Side-chain replacements in a minibinder against a putative pre-16S rRNA nuclease

The target was the putative pre-16S rRNA nuclease of a candidate division WOR-3 bacterium.

Target sequence: MIPHCWEHTILPMKKERFGRVLAVDYGKKRVGLAWSDEMRLVVTPLKAFDNDETLMQRLISLIKENNVTEVVFGIPIRMSGEEGEIAEEIREFAHELSKRVPGVVVDFFDESLTSKDAETLFRAKHGRHPVGKKDKYLVDSYSAAILLEEFLRRDEDF

Starting minibinder sequence: SMSKEEKIRLVKNMARRVANYLKNGDEESAKKEFLDFKKKVSGDPEMQKMVKTAEEYLKKLALSGKFPKSFLRVLEYGNSQ

In silico complex, binder last:
């Protein structure tokens, strides 16, 4: 038997969640991806996908095969009407996904962090600016990872 | 015969206690808590994997400047056994 202090949590104001969170940075051409471990502590960037006809099924497979219990989409939630087209597309895609993976929580998160931040991370890791299509996929992956880090940090009660 | 969910809660609570000790500058309690827990679960491969993930998380927090970097030596010392 392993004694510990989890029994000291007598105020269940926040239910402990587990299972991977998959972050989706949905773009018109490409979709950046990252996920957490099942304890939701560590974020790992994933290979970005093309936004084509195969996207929905590939995401469904990823979710079902890896114990993903929550999906978070980056979305602009500003009151500006100028961002309505992509935000509407994201909401429609997320709605369809939620119907195909019942029991998985689908959430949205404000994209206050931009591809500018992901390009900064790219430069820090690679010592150069991103150039070309291969680097754009990496930047998309980093954007999703940054989104997920921020999402998890807001939910933590350390 | 703990469930996976119960194991996750145990490991996450250990990580929270270690992080709290570090926030308070109590490196000795943090070290003791981490090493004692790691030893207690050494017979459970699933929990050992979870402890490795928690260790990675704590290491990232220390590198981000949220905790003393001296704690990195605690993590590395425990792994050398």
């Amino acid at each position: 038997m392993i004694p510990h202090c989890w029994e000291h949590t007598i105020l269940p104001m926040k239910k402990e969640r587990f299972g991977r969170v998959l972050a989706v940075d949905y773009g018109k051409k490409r979709v950046g991806l990252a996920w957490s471990d099942e304890m939701r502590l560590v974020v790992t960037p994933l290979k970005a996908f093309d936004n084509d006809e195969t996207l929905m099924q590939r995401l469904i497979s990823l979710i079902k095969e890896n114990n993903v219990t929550e999906v978070v989409f980056g979305i602009p939630i500003r009151m500006s009407g100028e961002e309505g087209e992509i935000a509407e597309e994201i909401r429609e895609f997320a709605h369809e996904l939620s119907k195909r993976v019942p029991g998985v929580v689908v959430d949205f998160f404000d994209e206050s962090l931009t591809s500018k931040d992901a390009e900064t991370l790219f430069r820090a890791k690679h010592g150069r600016h991103p150039v070309g299509k291969k680097d754009k996929y990496l930047v998309d992956s980093y954007s999703a990872a940054i989104l997920l880090e921020e999402f998890l940090r807001r939910d933590e009660d350390f | 015969s703990m469930s996976k969910e119960e194991k996750i809660r145990l490991v996450k609570n250990m990580a929270r206690r270690v992080a709290n000790y570090l926030k308070n500058g109590d490196e000795e309690s943090a070290k003791k808590e981490f090493l004692d827990f790691k030893k207690k679960v050494s017979g459970d491969p699933e929990m050992q994997k979870m402890v490795k993930t928690a260790e990675e998380y704590l290491k990232k927090l220390a590198l981000s400047g949220k905790f003393p970097k001296s704690f990195l030596r605690v993590l590395e010392y425990g792994n050398s056994q």

All structures and outcomes described here were computed predictions, and none was confirmed by experiment.

1. The first variant, with threonine in place of binder Ile8 and proline in place of Arg16, was predicted to be a far worse binder than its parent, the starting design. Ile8 had rested against target Phe18 and Met39, while Arg16 had formed a salt bridge with target Glu16 and touched Phe158. No reliable pose emerged. Proline may have disrupted helix 1, although the two replacements were not tested separately.

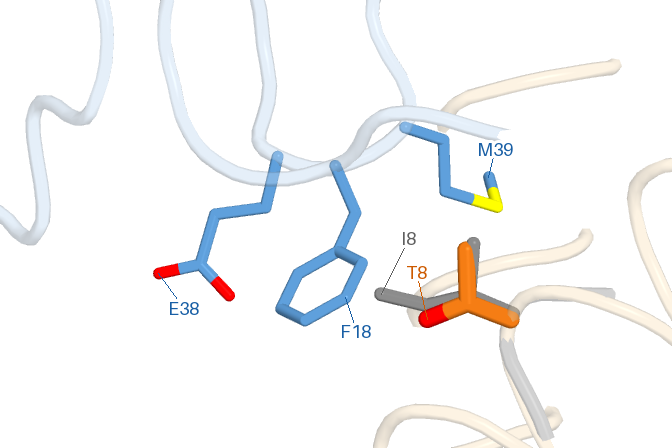
Threonine in place of Ile8, overlaid on the parent's pose near target Phe18, Glu38 and Met39, with the old side chain gray, the new one orange and target residues blue. The close-ups each come from a single predicted structure, whose polar contacts are dashed; only those that persist from model to model count as bonds in the text.

2. With proline in place of binder Leu10, predicted binding fell sharply. Leu10 had made no consistent target contact, yet the variant could not be placed with confidence. Proline lacks the amide hydrogen that helical hydrogen bonding requires, so damage to helix 1 was a likely cause.

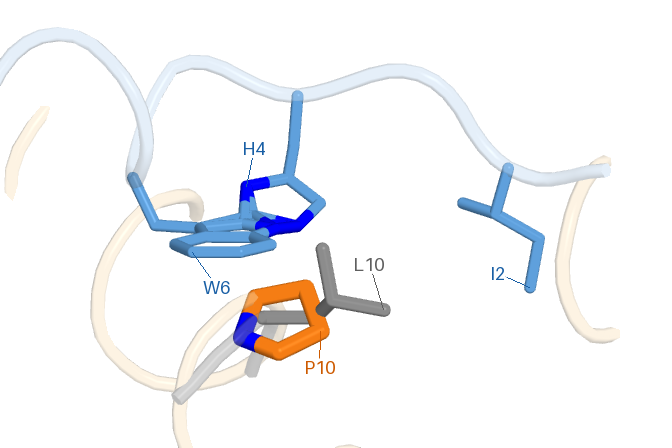
Proline in place of Leu10, overlaid on the parent's pose, with target Ile2, His4 and Trp6.

3. Relative to the parent, a variant with phenylalanine in place of Met50 was predicted to bind about equally well. Both side chains reached from helix 3 to target Met39, so the ring apparently added little. The parent was retained.

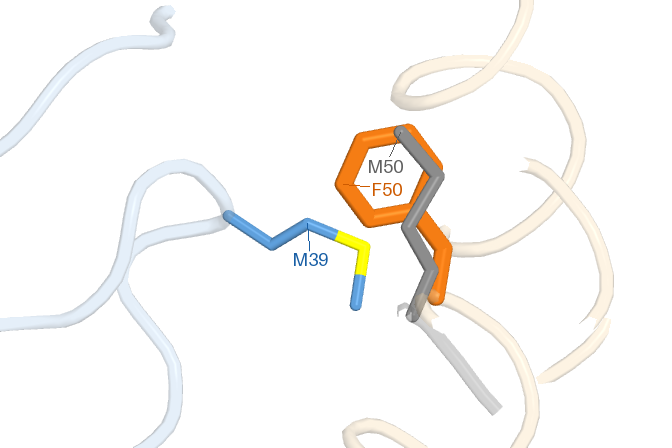
Phenylalanine in place of Met50, beside target Met39.

4. In helix 1, phenylalanine in place of Glu5 and arginine in place of Lys23 gave a worse predicted binder. Position 5 still lay against target Phe18, and Arg23 kept the hydrogen bond to the backbone of target Phe158 while adding packing there. These contacts did not explain the decline.

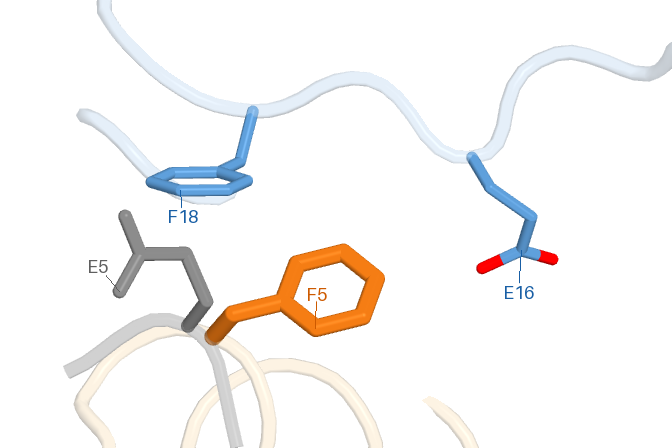
Phenylalanine in place of Glu5, with target Glu16 and Phe18.

5. With threonine in place of binder Ala19, modelled binding stayed roughly level. A marginal contact with target Phe158 became a fuller one, but the pose shifted, perhaps offsetting any benefit. The replacement was not kept.

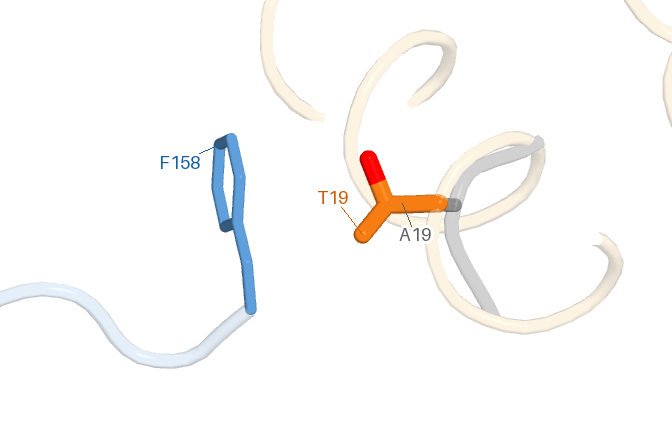
Threonine in place of Ala19, beside target Phe158.

6. Compared with the parent, a variant with glutamate in place of Lys23 and glutamine in place of Glu56 was expected to bind similarly, and it was not adopted. In a shifted pose, position 23 lost its hydrogen bond to target Phe158, binder Tyr57 left that same residue, and Gln56 only grazed target Val42, against which Glu56 had packed. Why these losses cost so little was unclear.

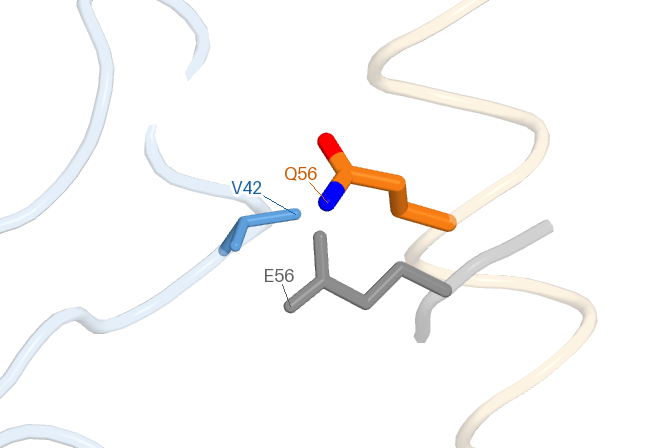
Glutamine in place of Glu56, beside target Val42.

7. In helix 3, isoleucine in place of Thr53 and phenylalanine in place of Tyr57 produced a better predicted binder, which became the parent. Position 53 still met target Asp37, Met39 and Val42, and position 57 still met target Leu41 and Phe158. Each replacement removed a hydroxyl group, which plausibly suited this largely nonpolar surface, but neither could be credited alone.

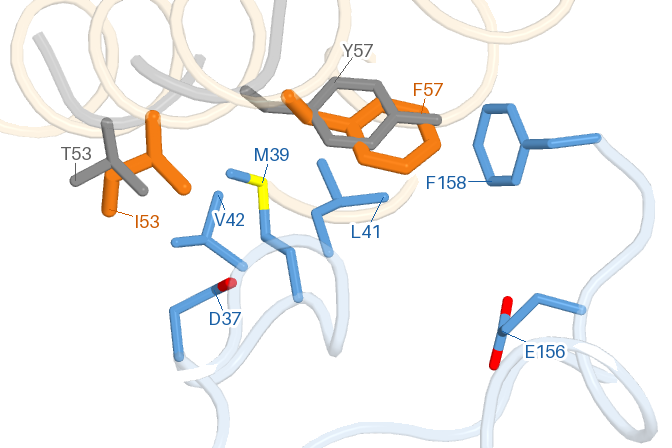
Isoleucine in place of Thr53 and phenylalanine in place of Tyr57, with target Asp37, Met39, Leu41, Val42, Glu156 and Phe158.

8. With isoleucine in place of binder Lys4 and methionine in place of Phe57, computed binding fell. Uncharged Ile4 could not maintain the salt bridge to target Glu38. The binder adopted a different pose, with position 57 against target Glu38 and Met39 instead of Leu41 and Phe158. Losing either the charge or the ring could have been responsible.

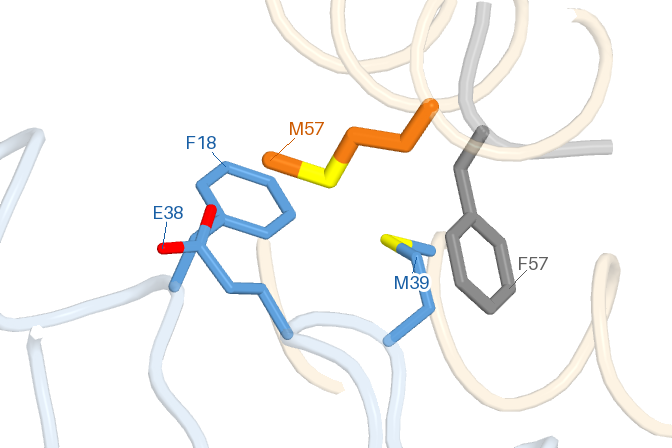
Methionine in place of Phe57, with the parent overlaid on the new pose near target Phe18, Glu38 and Met39.

9. Against the parent, a variant with tyrosine in place of both Met47 and Ile53 was predicted to bind worse. Position 47 had no stable target contact in either form. Tyr53 kept target Asp37 and Val42 but lost Met39, the pose shifted, and binder Ile8 parted from target Glu38. The ring may have been too bulky for position 53.

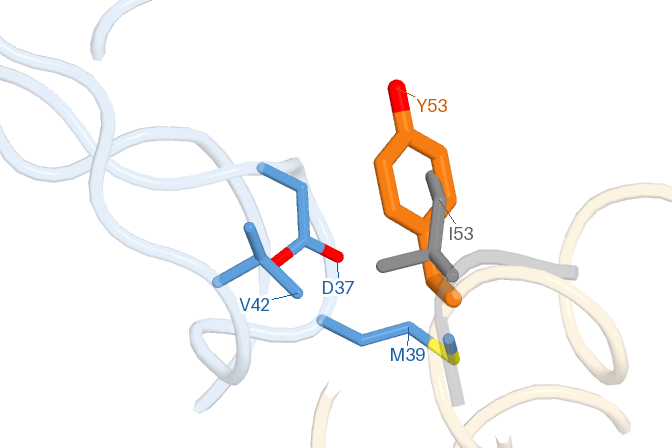
Tyrosine in place of Ile53, with target Asp37, Met39 and Val42.

10. On helix 1, lysine in place of Ala19 made a far worse predicted binder. Alanine had lightly touched target Phe158, whereas lysine only brushed target Val42 in a different pose. Since threonine had been tolerated earlier, the length or charge of lysine was the probable difficulty.

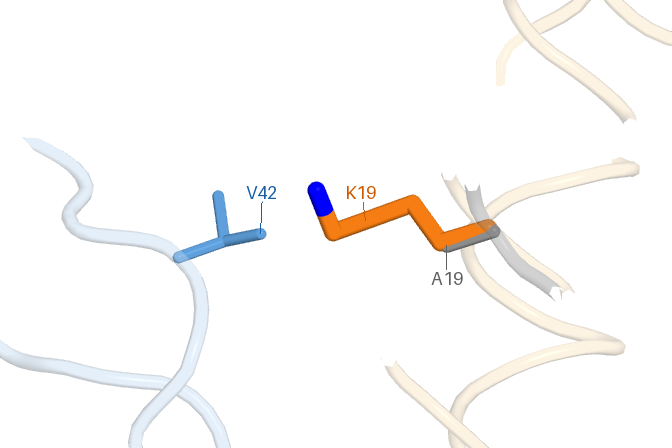
Lysine in place of Ala19, with the parent overlaid on the new pose near target Val42.

11. With phenylalanine in place of Met50, now in the parent carrying Ile53 and Phe57, predicted binding dropped steeply. The binder sat differently, and position 50 exchanged target Met39 for Phe18. The same replacement had been neutral in variant 3, suggesting that the altered helix 3 accommodated the ring less readily.

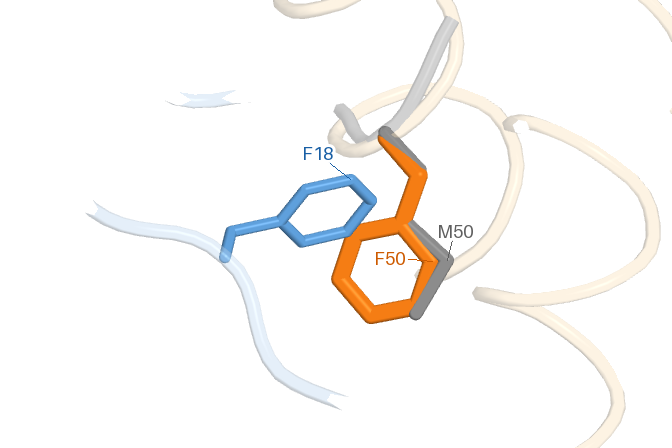
Phenylalanine in place of Met50, with the parent overlaid on the new pose near target Phe18.

12. Relative to the parent, a variant with arginine in place of Lys60 was predicted to bind better, and it was carried forward. A salt bridge to target Glu149 gave way to a hydrogen bond with the backbone of target Val43, in a strand. The guanidinium group may have anchored helix 3 more precisely, outweighing both that bridge and a lost contact between binder Ile8 and target Glu38.

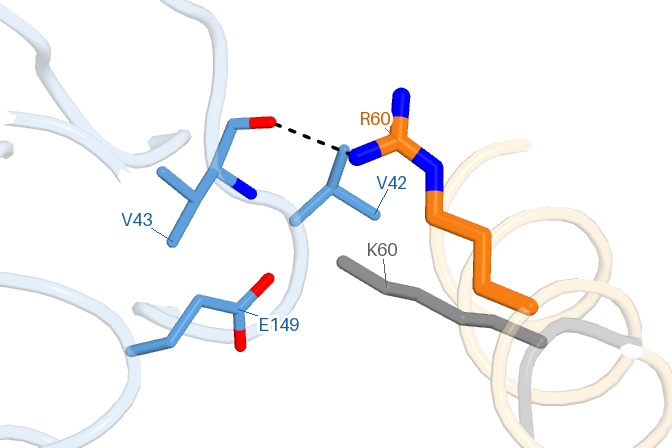
Arginine in place of Lys60, with target Val42, Val43 and Glu149.

13. Within helix 1, phenylalanine in place of Val11 yielded a much poorer predicted binder. Valine had sat against target Met39, and the variant found no dependable pose. The space there was probably too small for an aromatic ring.

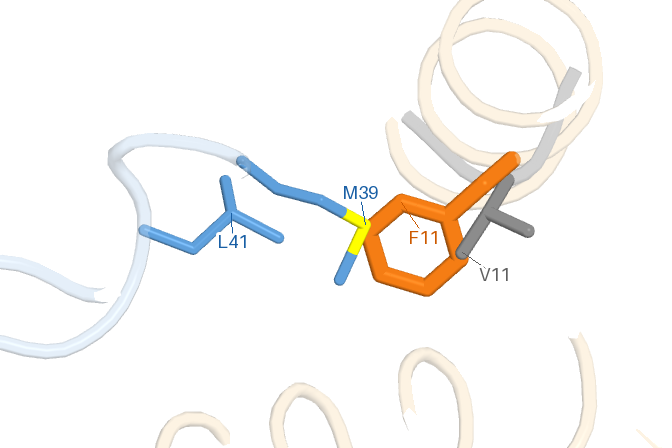
Phenylalanine in place of Val11, overlaid on the parent's pose near target Met39 and Leu41.

14. With arginine in place of binder Lys12 and lysine in place of Arg60, modelled binding fell greatly. Arg12 preserved the salt bridges to target Glu16 and Glu156 and the hydrogen bond to the Met39 backbone, but traded packing against target Glu16 and Leu41 for Phe18. Lys60 lost the bond to target Val43, and binder Lys23 released target Phe158. The decline seemed larger than undoing variant 12 would explain, so Arg12 probably contributed.

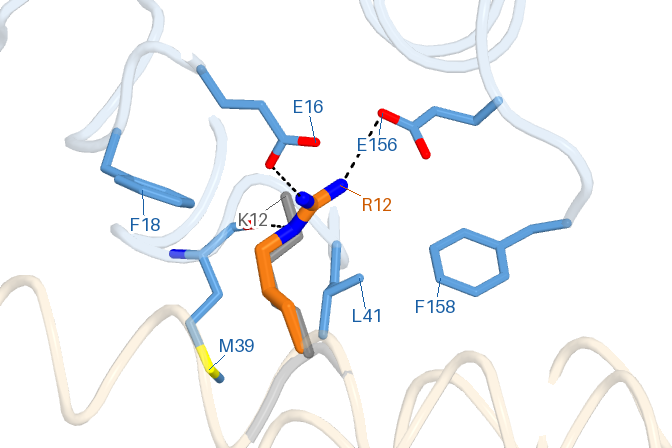
Arginine in place of Lys12, with the parent overlaid on the new pose near target Glu16, Phe18, Met39, Leu41, Glu156 and Phe158.

15. Compared with the parent, a variant with isoleucine in place of Val11 and leucine in place of Ile53 was expected to bind far worse. Ile11 still reached target Met39, but the pose shifted, and binder Leu53 and Glu56 both lost target Val42. Either the extra bulk at position 11 or the altered branching at 53 may have spoiled the fit.

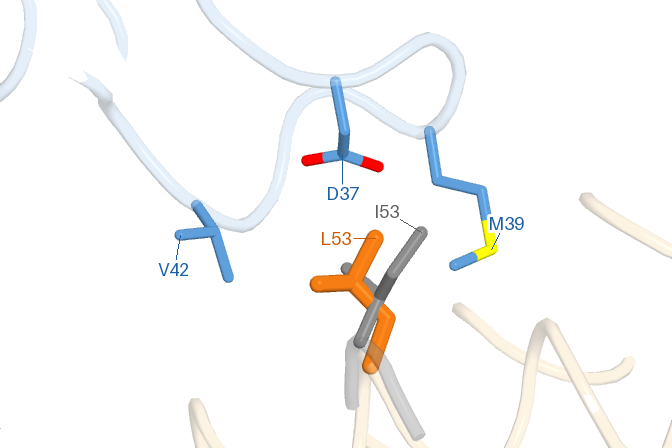
Leucine in place of Ile53, with target Asp37, Met39 and Val42.

16. Across helices 1 and 3, lysine in place of Arg9 and alanine in place of Arg60 gave a far worse predicted binder. Lys9 met target Glu16 more fully than arginine had, but Ala60 made no lasting contact, and binder Glu56 left target Val42 as the pose shifted. Loss of the hydrogen bond to target Val43 was a plausible contributor.

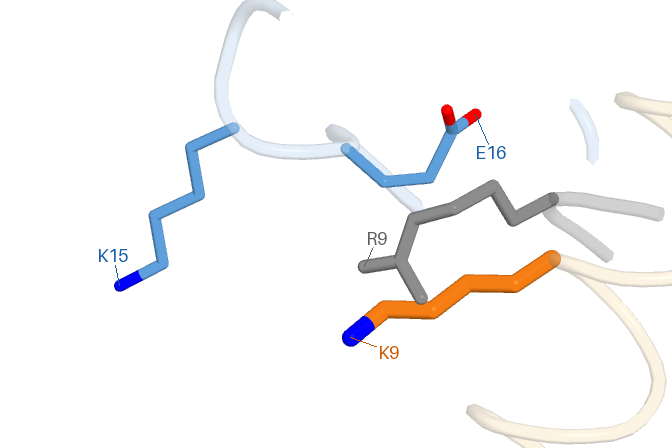
Lysine in place of Arg9, with target Lys15 and Glu16.

17. With valine in place of both Ala15 and Ile53 of the binder, predicted binding rose, and both replacements were kept. Val15 packed against target Phe158, which alanine had scarcely reached, while Val53 retained target Asp37, Met39 and Val42. Binder Ala19 also closed on Phe158, and binder Lys66 gained a salt bridge to target Asp157, although binder Lys12 lost target Leu41 and Glu156. Better enclosure of Phe158 may have driven the gain, but neither replacement was tested alone.

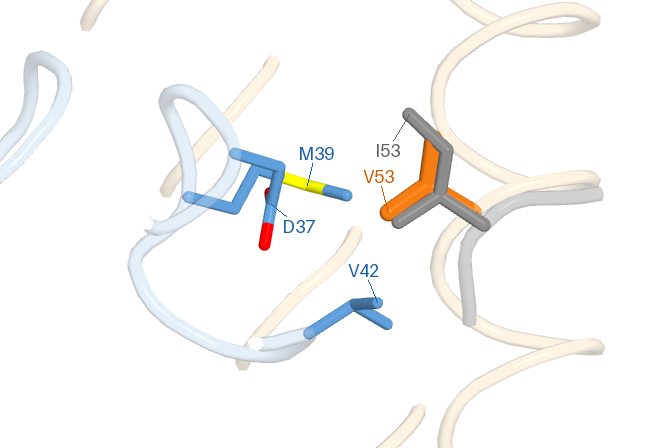
Valine in place of Ile53, with target Asp37, Met39 and Val42.

Variant 17 was the best design overall and was predicted to bind far better than the start, through a confidently modelled interface. Its accumulated replacements were Val15, Val53, Phe57 and Arg60.

Final sequence: SMSKEEKIRLVKNMVRRVANYLKNGDEESAKKEFLDFKKKVSGDPEMQKMVKVAEEFLKRLALSGKFPKSFLRVLEYGNSQ

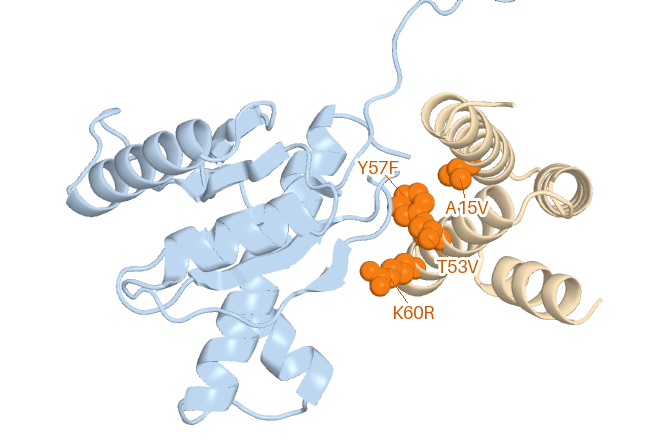
The final complex, with the target pale blue, the binder pale orange and side chains that differ from the start as orange spheres.

The predictions favored a closely fitted nonpolar center, with binder Ile8, Val11, Met50 and Val53 around target Met39, and binder Val15, Ala19 and Phe57 around target Phe158. Position 53 fared best with β-branched valine or isoleucine, although it never changed alone. Around this center, the favored design placed basic side chains: binder Lys4, Lys12, Arg16 and Lys66 paired with target carboxylates, while binder Lys12, Lys23 and Arg60 bonded to the target backbone. The preference for arginine over lysine at position 60 was the only gain traced to a single replacement.

The predictions disfavored proline in helix 1, an aromatic ring at position 11, lysine at 19 and, once helix 3 had changed, phenylalanine at 50. Paired replacements argued less conclusively against leucine or tyrosine at 53, arginine at 12, and the loss of Lys4 or Phe57.